# Design review: a minibinder against a Uma2 family endonuclease

The starting design was a 94-residue minibinder directed at a Uma2 family endonuclease from Chryseosolibacter indicus, possibly a single domain of that protein.

Target sequence: MNLSIEIGGFLKRTKKGTLLAAPCDVYLDEHSNVVQPDLVVVLQENHSMVKDYIKGTPDLIIEILSPGSYHYDTGKKKELYERFGVKEYWLIDPATQEATGFELKGKYIEIGRFNGKISSKLLSKEFSFES

Starting binder: MKELERTKRIVRELMRKNGQPEENIRLLHAVLDRLVREGLTSVSVEVIGPASLFFSFKKGERESFQELNVGLSREEVARRIRRMLRHLLRWIRA

Structure prediction before any mutation:
């Protein structure tokens, strides 16, 4: 996916963090909540959570929507990420190229809806995935 | 419990669709049986992708969510099933 190249390149160039792509297990806590997000960003100051998998709360998560996952990505998974403190969450609909972003301000507040890109507040950067 | 039998059926169907050996299906069924014996009050699952299972486990008011990709190799899936048991047993007993 074009997006992982764009974000990965940015993070490597700026040394701001690490991008991980599926399959990647994320243990939001030690024993009880395990998810497999499509893309995950861990900022450099939080690098200690990166092992063979992720132990902790990533800074940014991206989920690529599918009909089977839509309900969970917009519902229970979003609620879980909000509760555990994922700072920024993006939903990408590959059929429409629409991306919807949320930033955590006590609760998830919508950043906006974009076509063919995400506009990350956490990373202060837009990343294109249209092509 | 009715939830357990529904969960086992969904697990079996998706794992077969993804080419998993019957050994892995029996392993996950046994893990689910064991977790219920250890004190889970609820177990449910949804299919959230062509190879993705999303489990909800409850013990009283406590809840655990576990996503499992059954499209991985048979060895990787077996490893994740065993890890799930270890982690959830600790969670149940905590």
């Amino acid at each position: 996916m074009n997006l992982s190249i764009e974000i990965g390149g940015f993070l490597k160039r700026t040394k701001k963090g690490t991008l991980l792509a599926a399959p990647c297990d994320v243990y939001l806590d030690e024993h009880s909540n395990v998810v497999q997000p499509d893309l995950v960003v861990v900022l450099q100051e939080n690098h200690s959570m990166v092992k063979d998998y992720i132990k902790g709360t990533p800074d940014l998560i991206i989920e690529i929507l599918s009909p089977g996952s839509y309900h969970y990505d917009t519902g229970k998974k979003k609620e879980l990420y909000e509760r555990f403190g994922v700072k920024e969450y993006w939903l990408i609909d590959p059929a429409t190229q629409e991306a919807t972003g949320f930033e955590l301000k006590g609760k998830y507040i919508e950043i906006g809806r974009f076509n063919g890109k995400i506009s990350s507040k956490l990373l202060s950067k837009e990343f294109s995935f249209e092509s | 419990m009715k939830e357990l039998e529904r969960t086992k059926r969904i697990v079996r169907e998706l794992m077969r669709k993804n080419g998993q050996p019957e050994e892995n299906i029996r392993l996950l069924h046994a893990v689910l049986d064991r977790l219920v014996r250890e004190g889970l009050t609820s177990v449910s699952v949804e299919v959230i992708g062509p190879a993705s299972l999303f489990f909800s486990f409850k013990k009283g008011e406590r809840e655990s969510f576990q996503e499992l990709n059954v499209g991985l190799s048979r060895e990787e899936v077996a490893r994740r099933i065993r890890r799930m048991l270890r982690h959830l047993l600790r969670w149940i007993r905590a």

The binder's third strand ran alongside the target's N33 to Q36 segment, with its F65 and E67 also reaching the target's helical K76, K77 and L80. Its first two strands packed against target Y72, and its third helix lay over the target loop from D25 to S32. All structures and binding outcomes here were computed, and none was tested by experiment.

## The third strand and the end of the third helix

With E to Q at position 63 and E to Y at position 67 applied, predicted binding was sharply reduced. No reliable pose emerged. Binder E63 had only grazed target N33, whereas E67 had hydrogen-bonded to the backbone of target Q36 and formed a salt bridge with K77. Losing that charge pair was a plausible cause, but the substitutions were not separated.

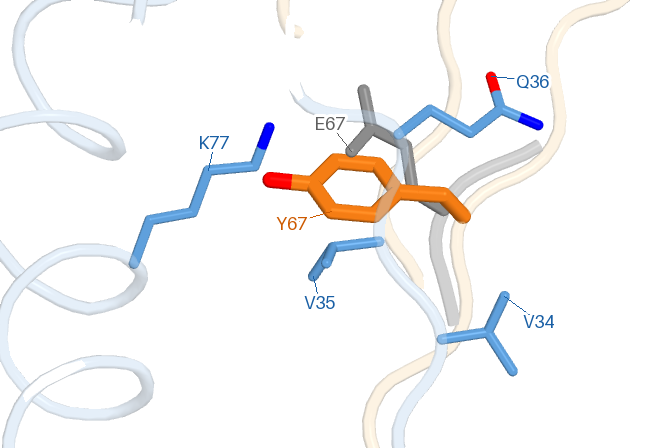
E to Y at position 67, overlaid on the earlier pose near target V34, V35, Q36 and K77, with the old side chain gray, the new one orange and target residues blue. Throughout, dashed lines are the polar contacts of just the one model drawn; the description keeps to bonds found in a majority of the models.

Introduced into the starting binder, R to H at position 90 was a predicted improvement. The arginine had only packed against target H31, while the histidine also hydrogen-bonded to it, perhaps because a shorter side chain suited the distance. Binder S64 and H87 gained hydrogen bonds to the target's N33 backbone and Y53, respectively. This variant became the running best.

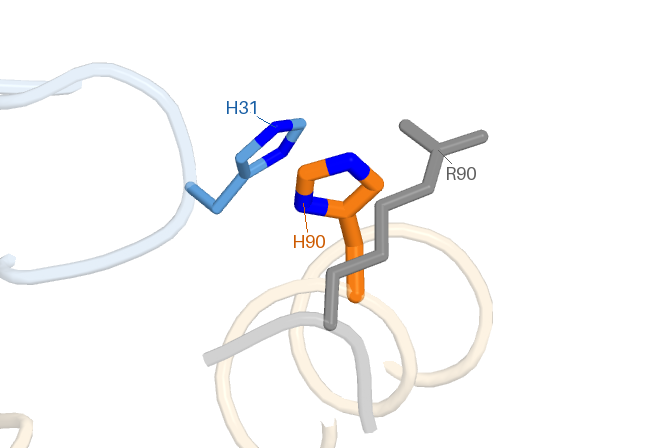
R to H at position 90, beside target H31.

Checked in silico, S to L at position 64 looked like a downgrade. Leucine packed against target S32 and N33 but gave up serine's hydrogen bond to the N33 backbone, and binder F65 lost its backbone pairing with N33. A small polar side chain seemed to fit this strand edge better.

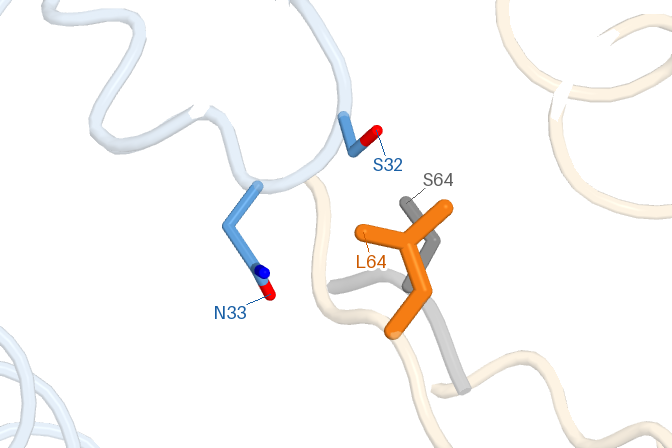
S to L at position 64, beside target S32 and N33.

E to Y at position 63 probably left the binder holding the target far less tightly, by the prediction. Either residue only brushed target N33, so direct contacts did not explain the drop. Nearby, hydrogen bonds from binder S64 and F65 shifted from the target's N33 backbone to that of S32, suggesting disturbed strand pairing.

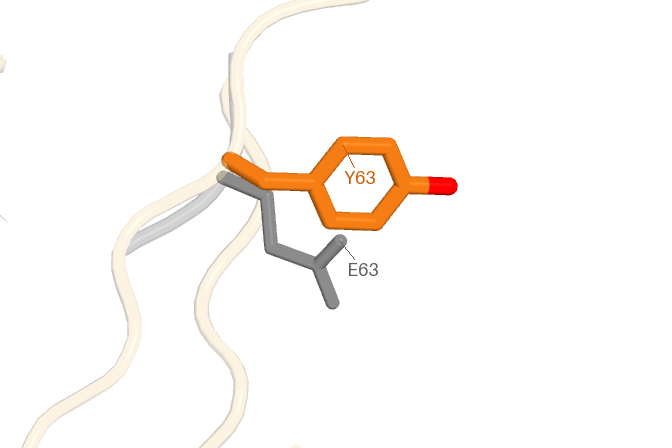
E to Y at position 63, with no target residue close enough to be drawn.

The model suggested that F to Y at position 65, with R to L at position 83, lowered affinity. Tyrosine kept the packing on target K76 and L80, though its backbone pairing moved from N33 to S32. On the helix, leucine lost arginine's salt bridge to target D25 and scarcely reached Y27. Either change could have been responsible.

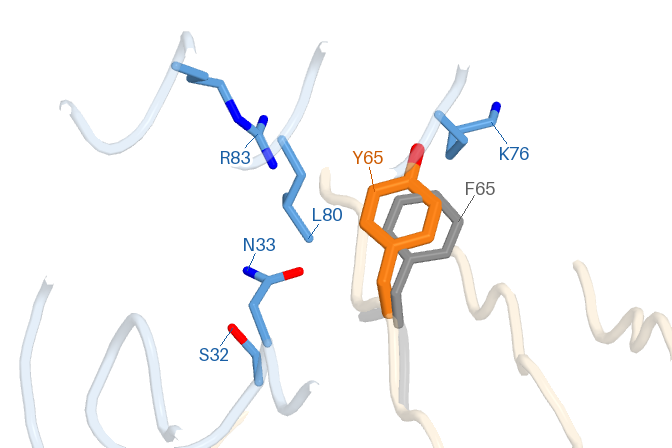
F to Y at position 65, near target S32, N33, K76 and L80.

With F to E at position 65 alone, predicted binding was reduced. Glutamate lost the packing on target K76 and L80, and backbone pairing again moved toward S32. A carboxylate was probably a poor partner for the nonpolar L80.

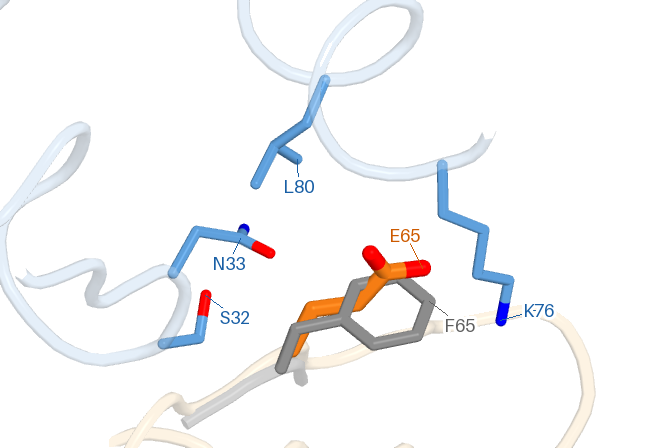
F to E at position 65, near target S32, N33, K76 and L80.

## The strands against target Y72 and V34

Introduced together, E to D at position 46 and Q to M at position 66 were a predicted improvement. On the first strand, aspartate kept the packing on target Y72 and added a hydrogen bond to it. On the third, methionine packed on target S32 as well as V34, a nonpolar neighbor that should suit it. Neither could be credited alone, and both joined the running best.

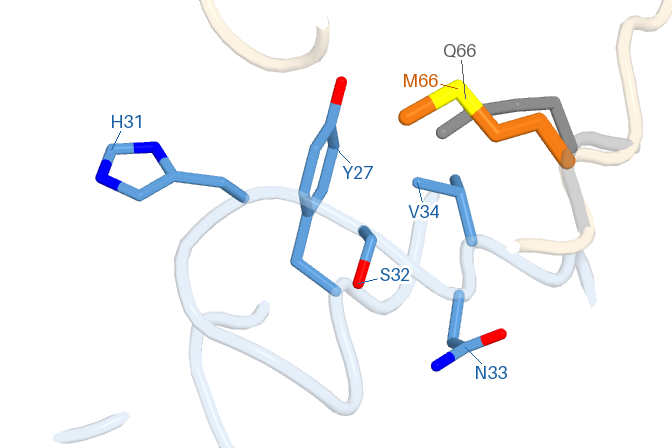
Q to M at position 66, near target Y27, S32 and V34.

Checked in silico, S to H at position 64 with E to L at position 67 looked like a severe downgrade. The complex could not be placed with confidence. The pair removed both the serine that bonded to target N33 and the glutamate that paired with target K77, so their shares of the loss were unclear.

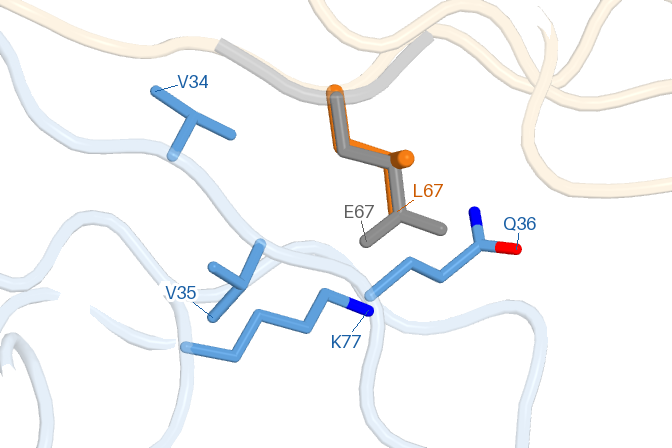
E to L at position 67, overlaid on the earlier pose near target V34, V35, Q36 and K77.

## The third helix over target D25 and Y27

H to Y at position 87 was expected to leave the binder attached much less tightly. Tyrosine still packed on target Y27 and H31 and hydrogen-bonded to Y53, but lost the bonds to H31 and the E30 backbone. Histidine's compact ring, with its two nitrogens, apparently served this polar site in a way a phenol could not.

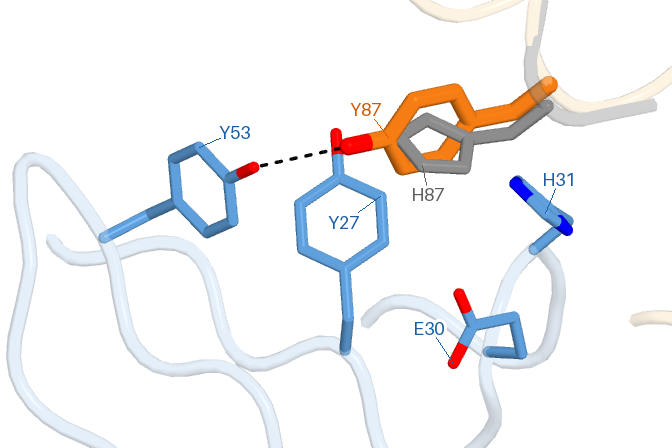
H to Y at position 87, among target Y27, E30, H31 and Y53.

The model suggested that R to M at position 83 left affinity lower than before. Methionine kept the packing on target Y27 but lost the contact with Y53 and the salt bridge to D25. A long, flexible side chain seemed insufficient without the charge.

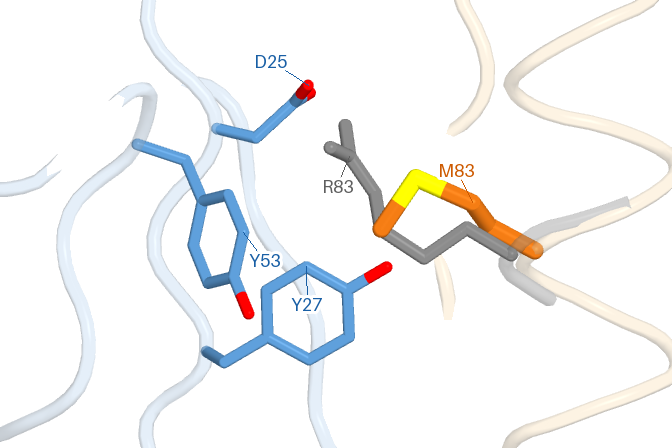
R to M at position 83, near target D25, Y27 and Y53.

With M to R at position 84 applied, predicted binding was enhanced. Methionine had hardly reached target Y27, whereas arginine hydrogen-bonded to it, formed a salt bridge with D25 and packed on V34. Binder R80 also gained contacts with target P23. More positive charge near D25 probably helped, and this variant became the running best.

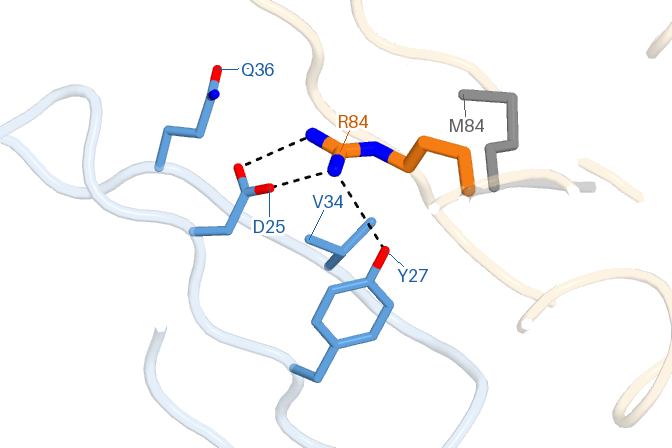
M to R at position 84, near target D25, Y27, V34 and Q36.

Introduced into that design, R to Y at position 83 was a large predicted setback. Tyrosine packed on target Y27 and hydrogen-bonded to Y53, but the D25 salt bridge disappeared, as did binder H87's hydrogen bonds to target H31 and Y53. Even with R84 alongside, position 83 appeared to need its own charge.

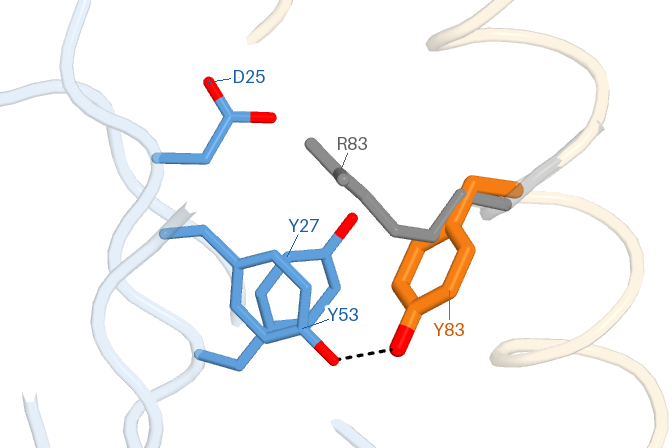
R to Y at position 83, near target D25, Y27 and Y53.

## The third strand against target K76, K77 and L80

Checked in silico, F to N at position 65 looked like a wash, and the running best stood. Asparagine lost the packing on target K76 but kept L80 and added a side-chain hydrogen bond to N33. Binder E63 gained a salt bridge with target K76, while S64 lost its bond to N33. These changes may have balanced, suggesting that an aromatic ring was not essential here.

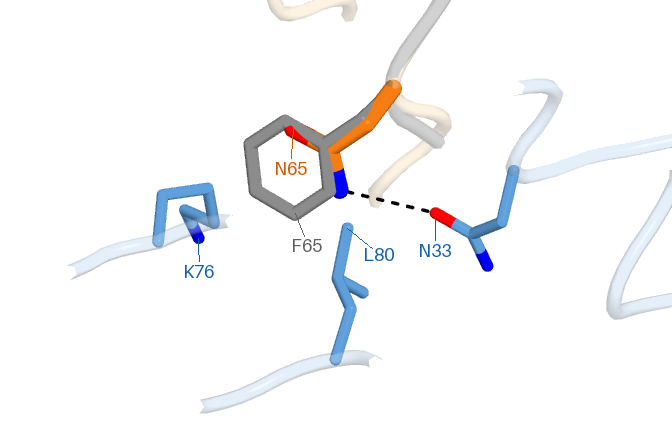
F to N at position 65, near target N33, K76 and L80.

E to M at position 67 was predicted to leave the binder gripping less tightly. Methionine kept the backbone pairing with target V34 and packed on V35 and K77, but lost the K77 salt bridge and the hydrogen bond to Q36. This single substitution indicated that packing could not replace glutamate's polar contacts.

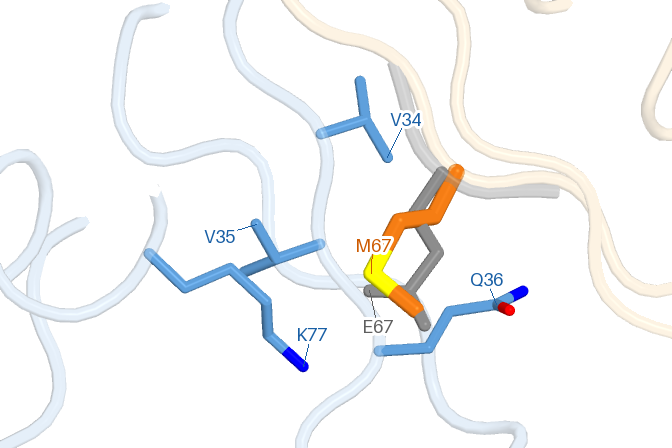
E to M at position 67, near target V34, V35, Q36 and K77.

## The flanks at target S32 and P23

The model suggested that W to F at position 91 lowered affinity. Both rings packed on target S32, so the local contact did not explain the result. The smaller ring may have altered the seating of the helix, since binder H87 lost its hydrogen bond to target H31 and binder M66 its packing on target V34.

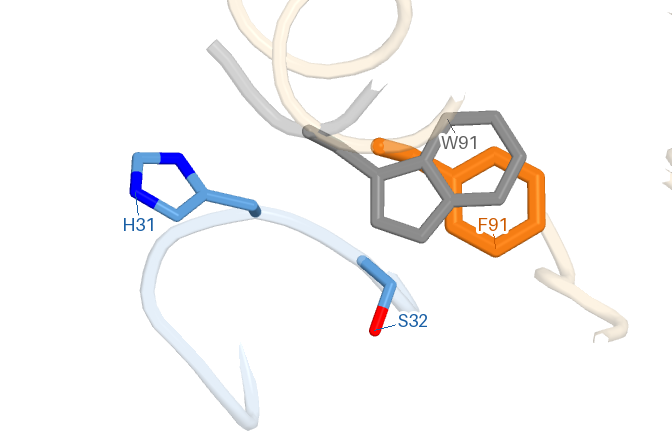
W to F at position 91, near target H31 and S32.

With E to K at position 67 and L to Y at position 72 applied, predicted binding fell steeply. No dependable pose was found. Lysine would bring a like charge toward target K77, while tyrosine enlarged a loop residue that had packed on target P23. Repulsion was a reasonable suspect, but it was not isolated.

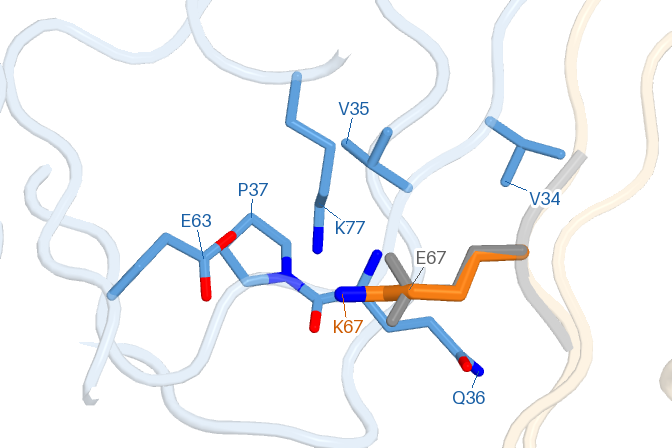
E to K at position 67, overlaid on the earlier pose near target V34, Q36, P37 and K77.

## The resulting complex

The best design overall carried E to D at position 46, Q to M at position 66, M to R at position 84 and R to H at position 90. Its predicted binding was far better than at the start, and its interface was modelled with confidence.

Final binder: MKELERTKRIVRELMRKNGQPEENIRLLHAVLDRLVREGLTSVSVDVIGPASLFFSFKKGERESFMELNVGLSREEVARRIRRRLRHLLHWIRA

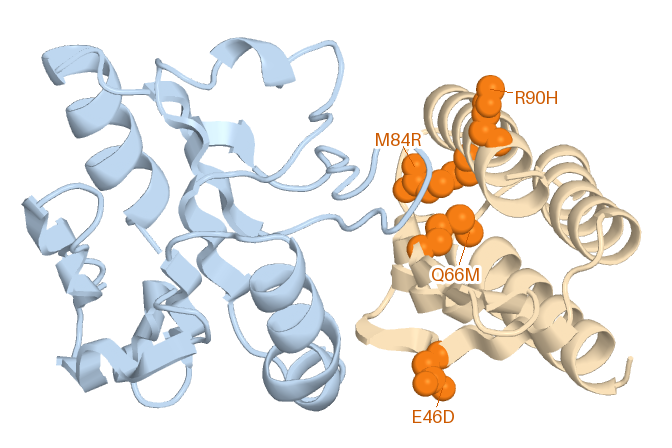
The whole final complex, with the target pale blue, the binder pale orange and side chains that differ from the start as orange spheres.

## What this target wants

The predictions favored a binder strand paired with target N33 and V34, with a small polar serine at position 64 and glutamate at 67 facing target Q36 and K77. Position 65 accepted phenylalanine or asparagine, both of which touched target L80. Aspartate at 46, against target Y72, and methionine at 66, against target V34, were favored as a pair.

On the binder's helix, they favored arginines at 83 and 84, joining R80 around target D25. Histidines at 87 and 90 suited the site around target H31, and tryptophan at 91 was preferred over phenylalanine.

The predictions argued against uncharged residues at 67 or 83, tyrosine at 63 or 87, leucine at 64 and glutamate at 65. Above all, they discouraged trading a salt bridge or a well-placed hydrogen bond for nonpolar packing.